The target is a DUF7344 domain-containing protein from Haloarchaeobius, and the sequence used here may be just one domain of it. The site is a mostly helical surface with adjoining loops, and the binder is a 120-residue nanobody (VHH).

Target sequence: MPRDRSDARADDAGGETTAAGLADDQLYRGLAATERRRVLYALLTVGPATAQQLATVLAGWQAGDSGRLVTAEQREELLTELVHVHLPLLDETGLVVRERPSSDIEIGPLDPRVRQLVRDSIAAEAAEE

Starting nanobody: EVQLVESGGGLVQAGGSLRLSCAASGFTFSIFLAYWYRQAPGKEREWVAAIILGDLTKYADSVKGRFTISRDNSKNTVYLQMNSLKPEDTAVYYCNVIALGPSGSDSDYWGQGTQVTVSS

Backbone model:
């Protein structure tokens, strides 16, 4: 009787998802860019935001890295990248949610360990600078 | 309407400490970033420190290790703790806050400045 699946699949989540959350390849697709980790950190910190607000946050973050003021050109470049690359991928991986492309972006349902991973990744950026 | 009021400047001997405050009022919603800048007589305004979102902080090389930026979310106040002050830190210090409204428009606020004078 080795492998008849008693438990198998009725509750895919077998109860808790603690190990499955960190084992999800989609998580790591979402985390594999600085800009996406910074977006997740912003949403965890300040709550729902528009793409324009997120672009301003990222621009201000980059300006703080370099010691310069935020410029309209920098914001426009970041907004284009967010709308066409980063937000679609974060949405596809389930790390953010929005009802429509123009809606506020909200943090997705994240395991507490995933939230901590995002925070740790931001702290690691500061250590490299 | 948002108002920024800096306080805590003054005259201090080299090696001393001061704590600057920047109190914000009138926020409706905020995603905000806060910065301290300073301007010495006859010089260009220069960046000193930033606090991004929660507690992510960044500093100019000239103040790193001596100054600490922080904030108190319950009071909408940003602080700059300045230790081991040098005469070169003499300047008017300005608080700058970028706050985002619910419609996505940006609001960029500056305080009037507070004088810090460090004597030898």

All structures and effects on binding come from computational prediction, and none is measured. Residues are numbered sequentially along each chain, not by an antibody scheme.

At the start, the binder's CDR2 residues I52, L53 and L56 surround target W61, with L53 also reaching target Y41, A42, T45 and V57. Nearby, binder K58 forms a salt bridge with target D65. In CDR1, I31 and L33 touch target V46, V57 and G60, while Y35 hydrogen-bonds to the backbone of that glycine. CDR3 lies along target Q53 and T56, and framework residues Y37 and W47 meet target L69 and G67. Each step alters the binder and is compared with the incumbent, the best design so far.

## Step 1: L56M and L100G

Together, L56M and L100G are predicted to weaken binding. In CDR2, methionine keeps the leucine's contacts with target W61 and I122. In CDR3, glycine gives up L100's packing against target Q53 and T56 and only grazes Q53. The lost side chain is a plausible cause, though the two substitutions are not separated. The starting design remains the incumbent.

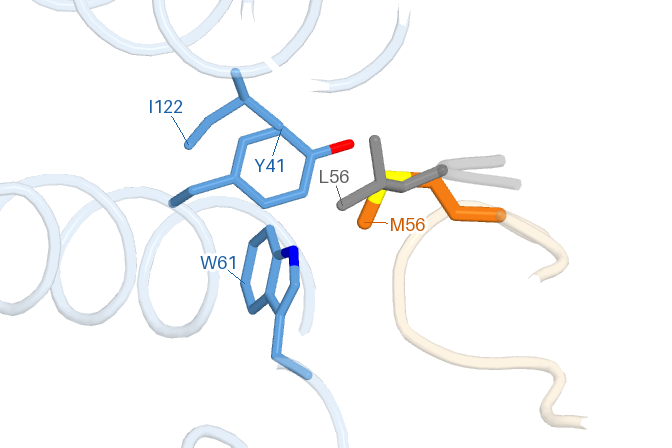
L56M beside target Y41, W61 and I122, with the old side chain gray, the new one orange and target residues blue. These views use one predicted model apiece and draw its polar contacts as dashes; some don't hold up in repeat predictions, and the text doesn't count them.

## Step 2: I52Y and D106I

The pair I52Y and D106I is likely to be highly detrimental to binding. Binder I52 normally rests against target W61, and D106 in CDR3 hydrogen-bonds to target T56. The model cannot place the variant reliably, so its new contacts are unknown. Tyrosine may crowd the tryptophan, and an isoleucine side chain cannot hydrogen-bond. Neither substitution is kept.

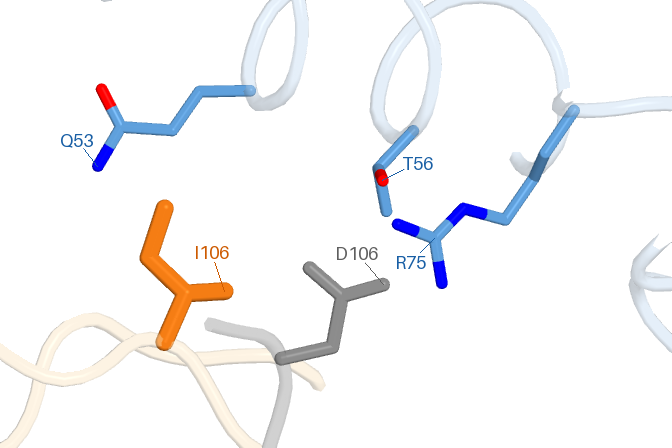
D106I, laid onto the earlier design's pose, near target Q53, T56 and R75.

## Step 3: L100F

After L100F, the modelled interface is about as stable as before. Phenylalanine preserves the leucine's contacts with target Q53 and T56 and extends to V57. There seems to be room for a ring, but the extra reach brings no clear benefit, and the incumbent keeps L100.

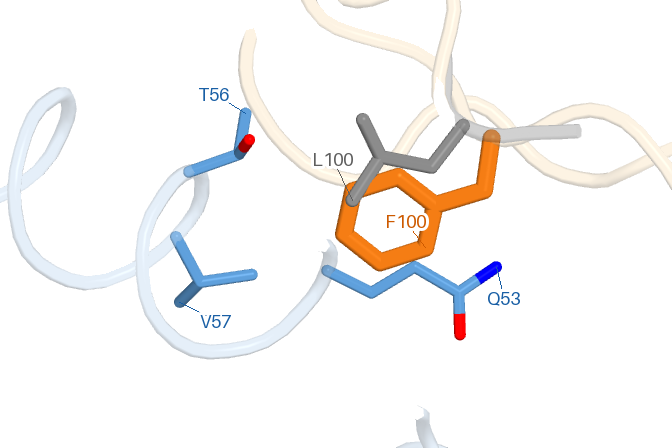
L100F with target Q53, T56 and V57.

## Step 4: D55L and D106T

The expected outcome of D55L and D106T is a less stable complex. Position 55 in CDR2 stays peripheral, with aspartate brushing target Y41 and leucine brushing Y41 and T45. Binder T106 still touches target T56 but lacks the aspartate's hydrogen bond, and binder I31 loses contact with target V46. Either loss could contribute, and both substitutions are dropped.

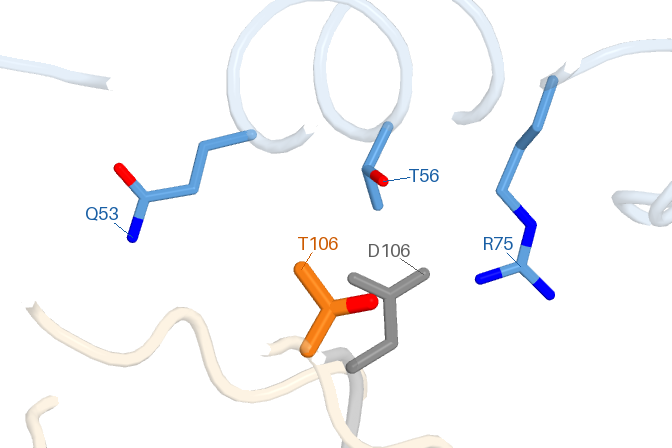
D106T near target Q53, T56 and R75.

## Step 5: S30R

With S30R in place, predicted binding rises. The serine in CDR1 has no lasting contact with the target, whereas arginine hydrogen-bonds to target Q53 and to the backbone of V46. Its length and hydrogen-bond donors probably let it reach partners that serine cannot. This design becomes the incumbent.

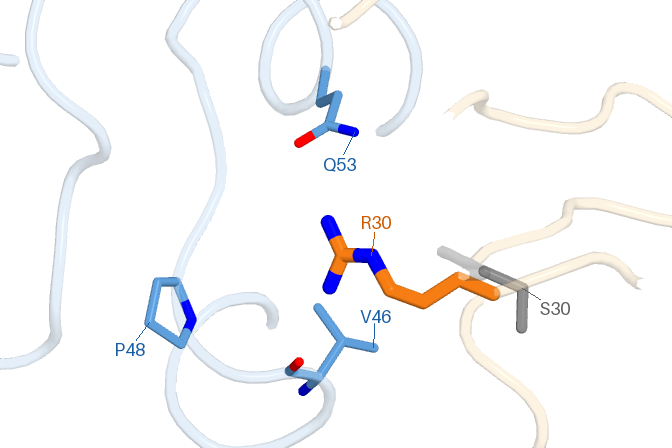
S30R with target V46, P48 and Q53.

## Step 6: F32Y and D55E

It seems from the model that F32Y and D55E together are inconsequential for binding. Neither ring at CDR1 position 32 engages the target steadily. Binder D55 hydrogen-bonds to target Y41 in the current incumbent, and the longer glutamate does the same. The interface chemistry is essentially preserved, and the incumbent stands.

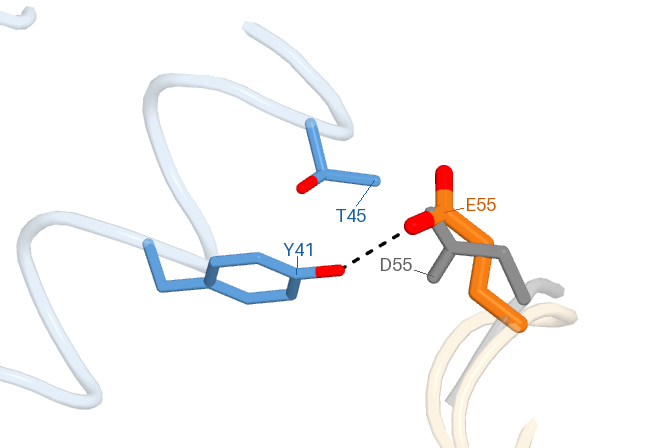
D55E near target Y41 and T45.

## Step 7: I52L and G101V

Combining I52L with G101V weakens predicted binding. Binder L52 still meets target W61, and CDR3 position 101 goes from a glancing contact with target Q53 to a backbone hydrogen bond. The losses fall elsewhere in CDR2: L53 parts from target W61, D55 loses its bond to target Y41, and L56 leaves target I122. Altered branching at 52 may disturb these neighbors, but G101V could also be responsible. Neither is carried forward.

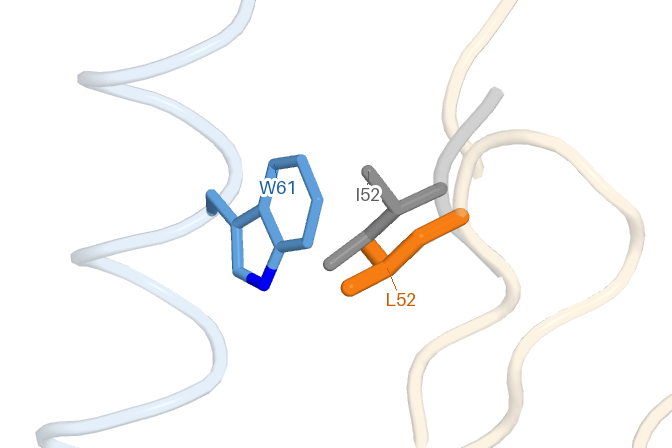
I52L beside target W61.

## Step 8: L56E and K58V

Relative to the incumbent, L56E with K58V is likely to be very harmful to binding. Binder L56 sits against target W61 and I122, while K58 forms salt bridges with target D65 and E129, despite the like charge of target R38 nearby. No dependable binding arrangement emerges for the variant. It puts a carboxylate at a hydrophobic contact and removes a positive charge beside acidic residues, and either could be costly. Both are discarded.

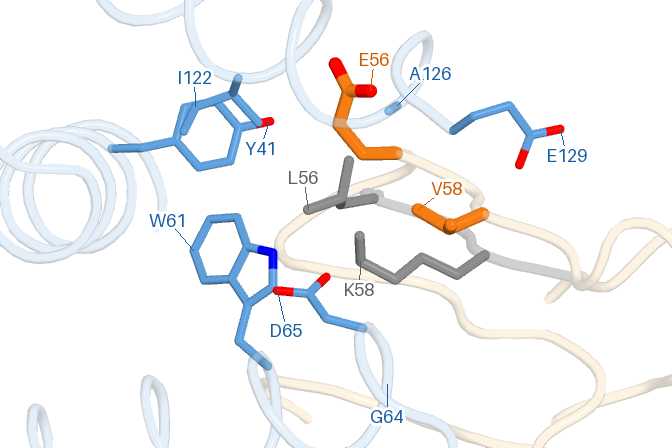
L56E and K58V among target Y41, W61, D65, I122 and E129.

## Step 9: Y35R and D55L

After Y35R and D55L, the interface is predicted to be far less stable. In the incumbent, binder Y35 lies against target G60 and hydrogen-bonds to its backbone, and binder D55 bonds to target Y41. Both interacting groups are replaced, and the variant's position on the target is uncertain. This step cannot apportion the effect, and the incumbent is unchanged.

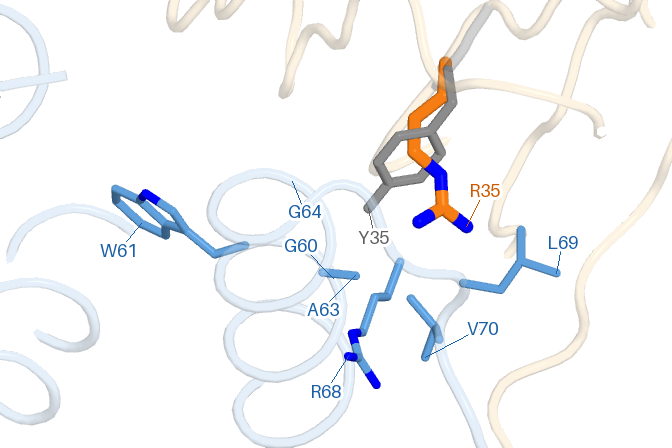
Y35R, laid onto the earlier design's pose, near target G60, W61, G64 and V70.

## Step 10: Y35R

Y35R alone is computed to destabilize the complex severely. Again the model finds no convincing placement, so this substitution is enough to account for the previous result. Glycine leaves the target helix backbone exposed at G60, where a tyrosine can both rest its ring and donate a hydrogen bond. Arginine has donors too, but its flexible, charged chain is presumably a poor fit. Y35 stays.

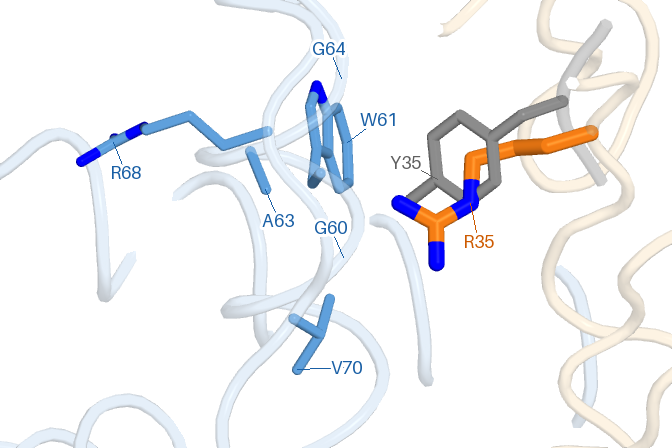
Y35R near target G60, W61, A63, G64 and V70.

## Step 11: L53T

With L53T in place, predicted binding falls steeply. The leucine spans target Y41, A42, V57 and W61. Threonine instead touches target T45 and makes a backbone hydrogen bond with Y41, and the nanobody shifts. Binder W47 and I98 lose target G67 and V70 respectively, and binder D55 loses its bond to target Y41. A short polar residue apparently cannot fill this hydrophobic patch, so L53 is retained.

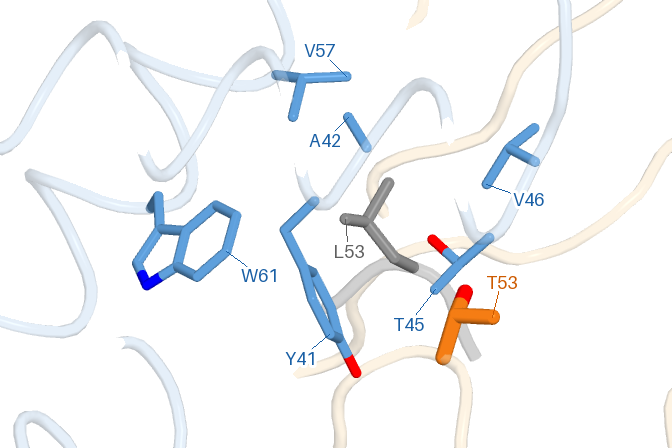
L53T among target Y41, A42, T45, V46, V57 and W61.

## Step 12: R30Y and L56I

In the model, R30Y and L56I together appear favorable to binding. Tyrosine forfeits the arginine's hydrogen bonds to target V46 and Q53 and finds no stable partner. Isoleucine keeps target W61 and I122 and adds Y41, while binder K58 gains packing against target D65. The contacts suggest that a closer CDR2 fit outweighs the CDR1 loss, though neither substitution is tested alone. Both enter the new incumbent.

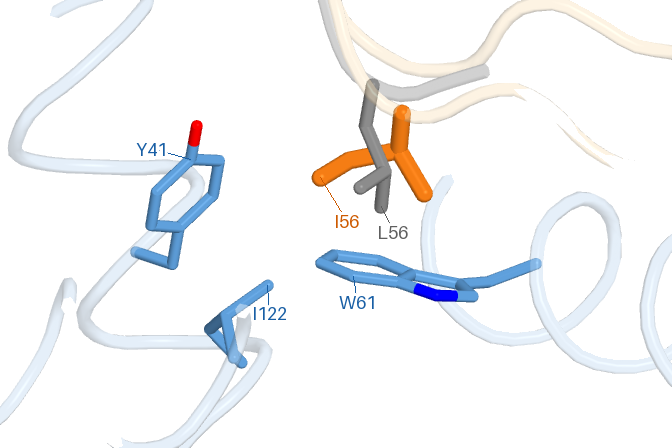
L56I with target Y41, W61 and I122.

## Step 13: I56L and D108E

I56L with D108E is predicted to weaken binding greatly. Leucine holds target W61 and I122 but loses Y41. In CDR3, glutamate turns the aspartate's marginal contact with target R75 into a salt bridge. Binder F32 and L33 gain target V57, and L33 leaves target T56. The loss at Y41 fits a preference for isoleucine at 56, but these mixed changes do not explain so large a drop. The incumbent keeps I56 and D108.

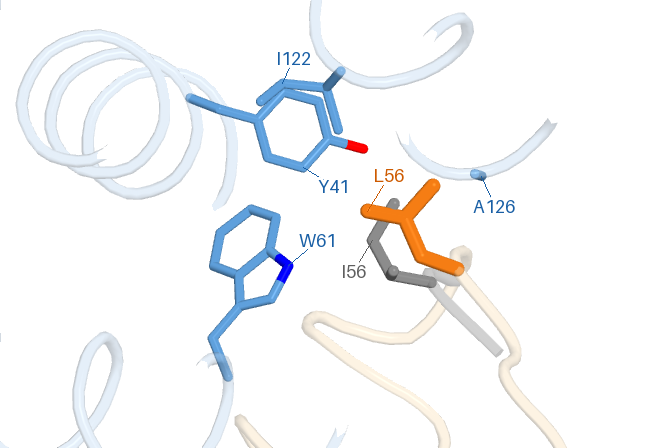
I56L near target Y41, W61, I122 and A126.

## Step 14: Y30R and L100F

The pair Y30R and L100F is likely to be beneficial for binding. Arginine replaces the unengaged tyrosine and hydrogen-bonds to the backbone of target V46 and P48. Phenylalanine covers target Q53 and T56, where leucine in this background reaches only T56. Meanwhile, binder L33 and L53 lose target T56 and W61 respectively. Earlier single substitutions point to arginine as the likelier contributor, though the background has changed. Both are carried into the new incumbent.

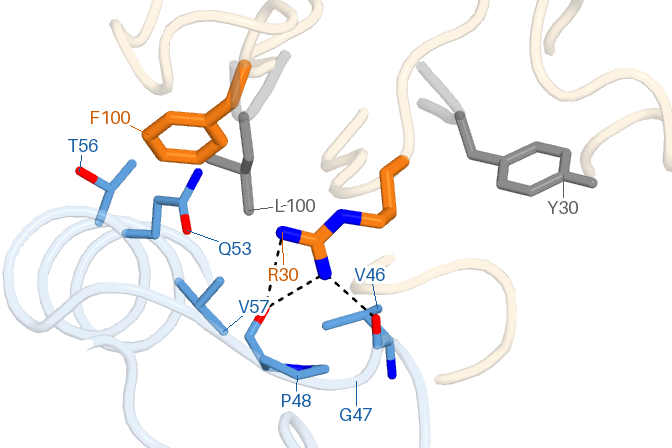
Y30R and L100F with target V46, P48, Q53, T56 and V57.

## Step 15: Y35L and G104D

After Y35L and G104D, the modelled interface is much less stable. Leucine loses the tyrosine's hydrogen bond and packing at target G60 and only skims target V70. In CDR3, G104 grazes target Q53, while aspartate makes no consistent contact. Binder K58, I98 and W110 lose packing against target D65, V70 and L69 respectively. Gains elsewhere, including a salt bridge from binder D108 to target R75, do not compensate. The result fits a need for Y35, although G104D may contribute. Neither is kept.

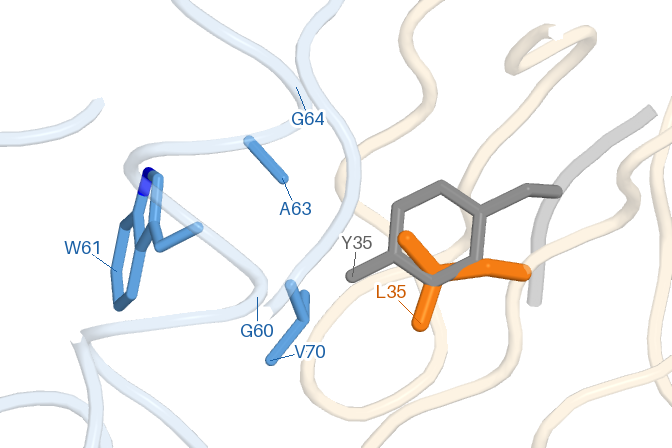
Y35L near target G60, W61, G64 and V70.

## Step 16: R30S

The predicted outcome of R30S is a less stable complex. Serine loses the hydrogen bonds to the backbone of target V46 and P48, and binder I31 slips off target Q53. Binder L33 and L53 regain target T56 and W61, but not to sufficient effect. This lone reversal supports a contribution from arginine itself, and R30 stays.

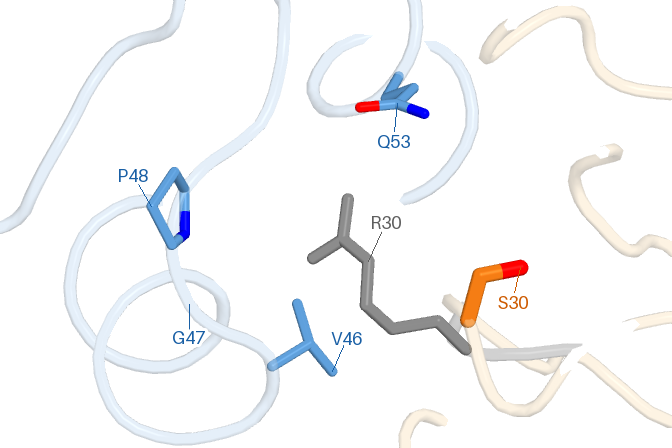
R30S near target V46, G47, P48 and Q53.

## The resulting design

The overall best is the design from step 14, which differs from the start by S30R, L56I and L100F. Its predicted binding is far better than the starting nanobody's, and its interface is modelled with confidence.

Final nanobody: EVQLVESGGGLVQAGGSLRLSCAASGFTFRIFLAYWYRQAPGKEREWVAAIILGDITKYADSVKGRFTISRDNSKNTVYLQMNSLKPEDTAVYYCNVIAFGPSGSDSDYWGQGTQVTVSS

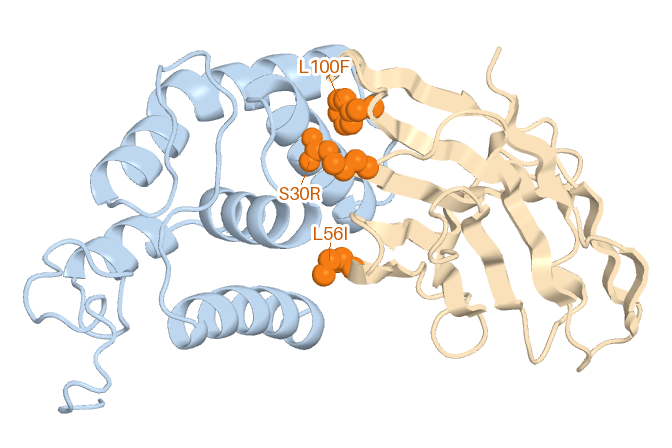
The whole final complex, with the target pale blue, the binder pale orange and the side chains that differ from the start as orange spheres.

## What this target wants

The predictions favor a hydrophobic CDR2 fitted around target Y41, V57, W61 and I122, with binder L53 and the branched side chains of I52 and I56. They also favor tyrosine at binder position 35, against the exposed backbone of target G60, and arginine at 30, reaching the backbone of target V46 and P48. Single substitutions support R30, Y35 and L53, while the case for I52 and I56 rests on pairs.

Around this core, the favored design has binder K58 facing target D65 and E129, an acid at 55 bonding to target Y41, and D106, which ends up in a salt bridge with target R75. These too are tested only in pairs. Binder position 100 accepts leucine or phenylalanine against target Q53 and T56.

The predictions argue against replacing the tyrosine at 35 or putting a small polar residue at 53. Less directly, they discourage a ring at 52, a charge at 56, glycine at 100, and removal of the charges at 58 and 106. A new salt bridge or hydrogen bond is no assurance of better predicted binding, especially when existing packing is lost with it.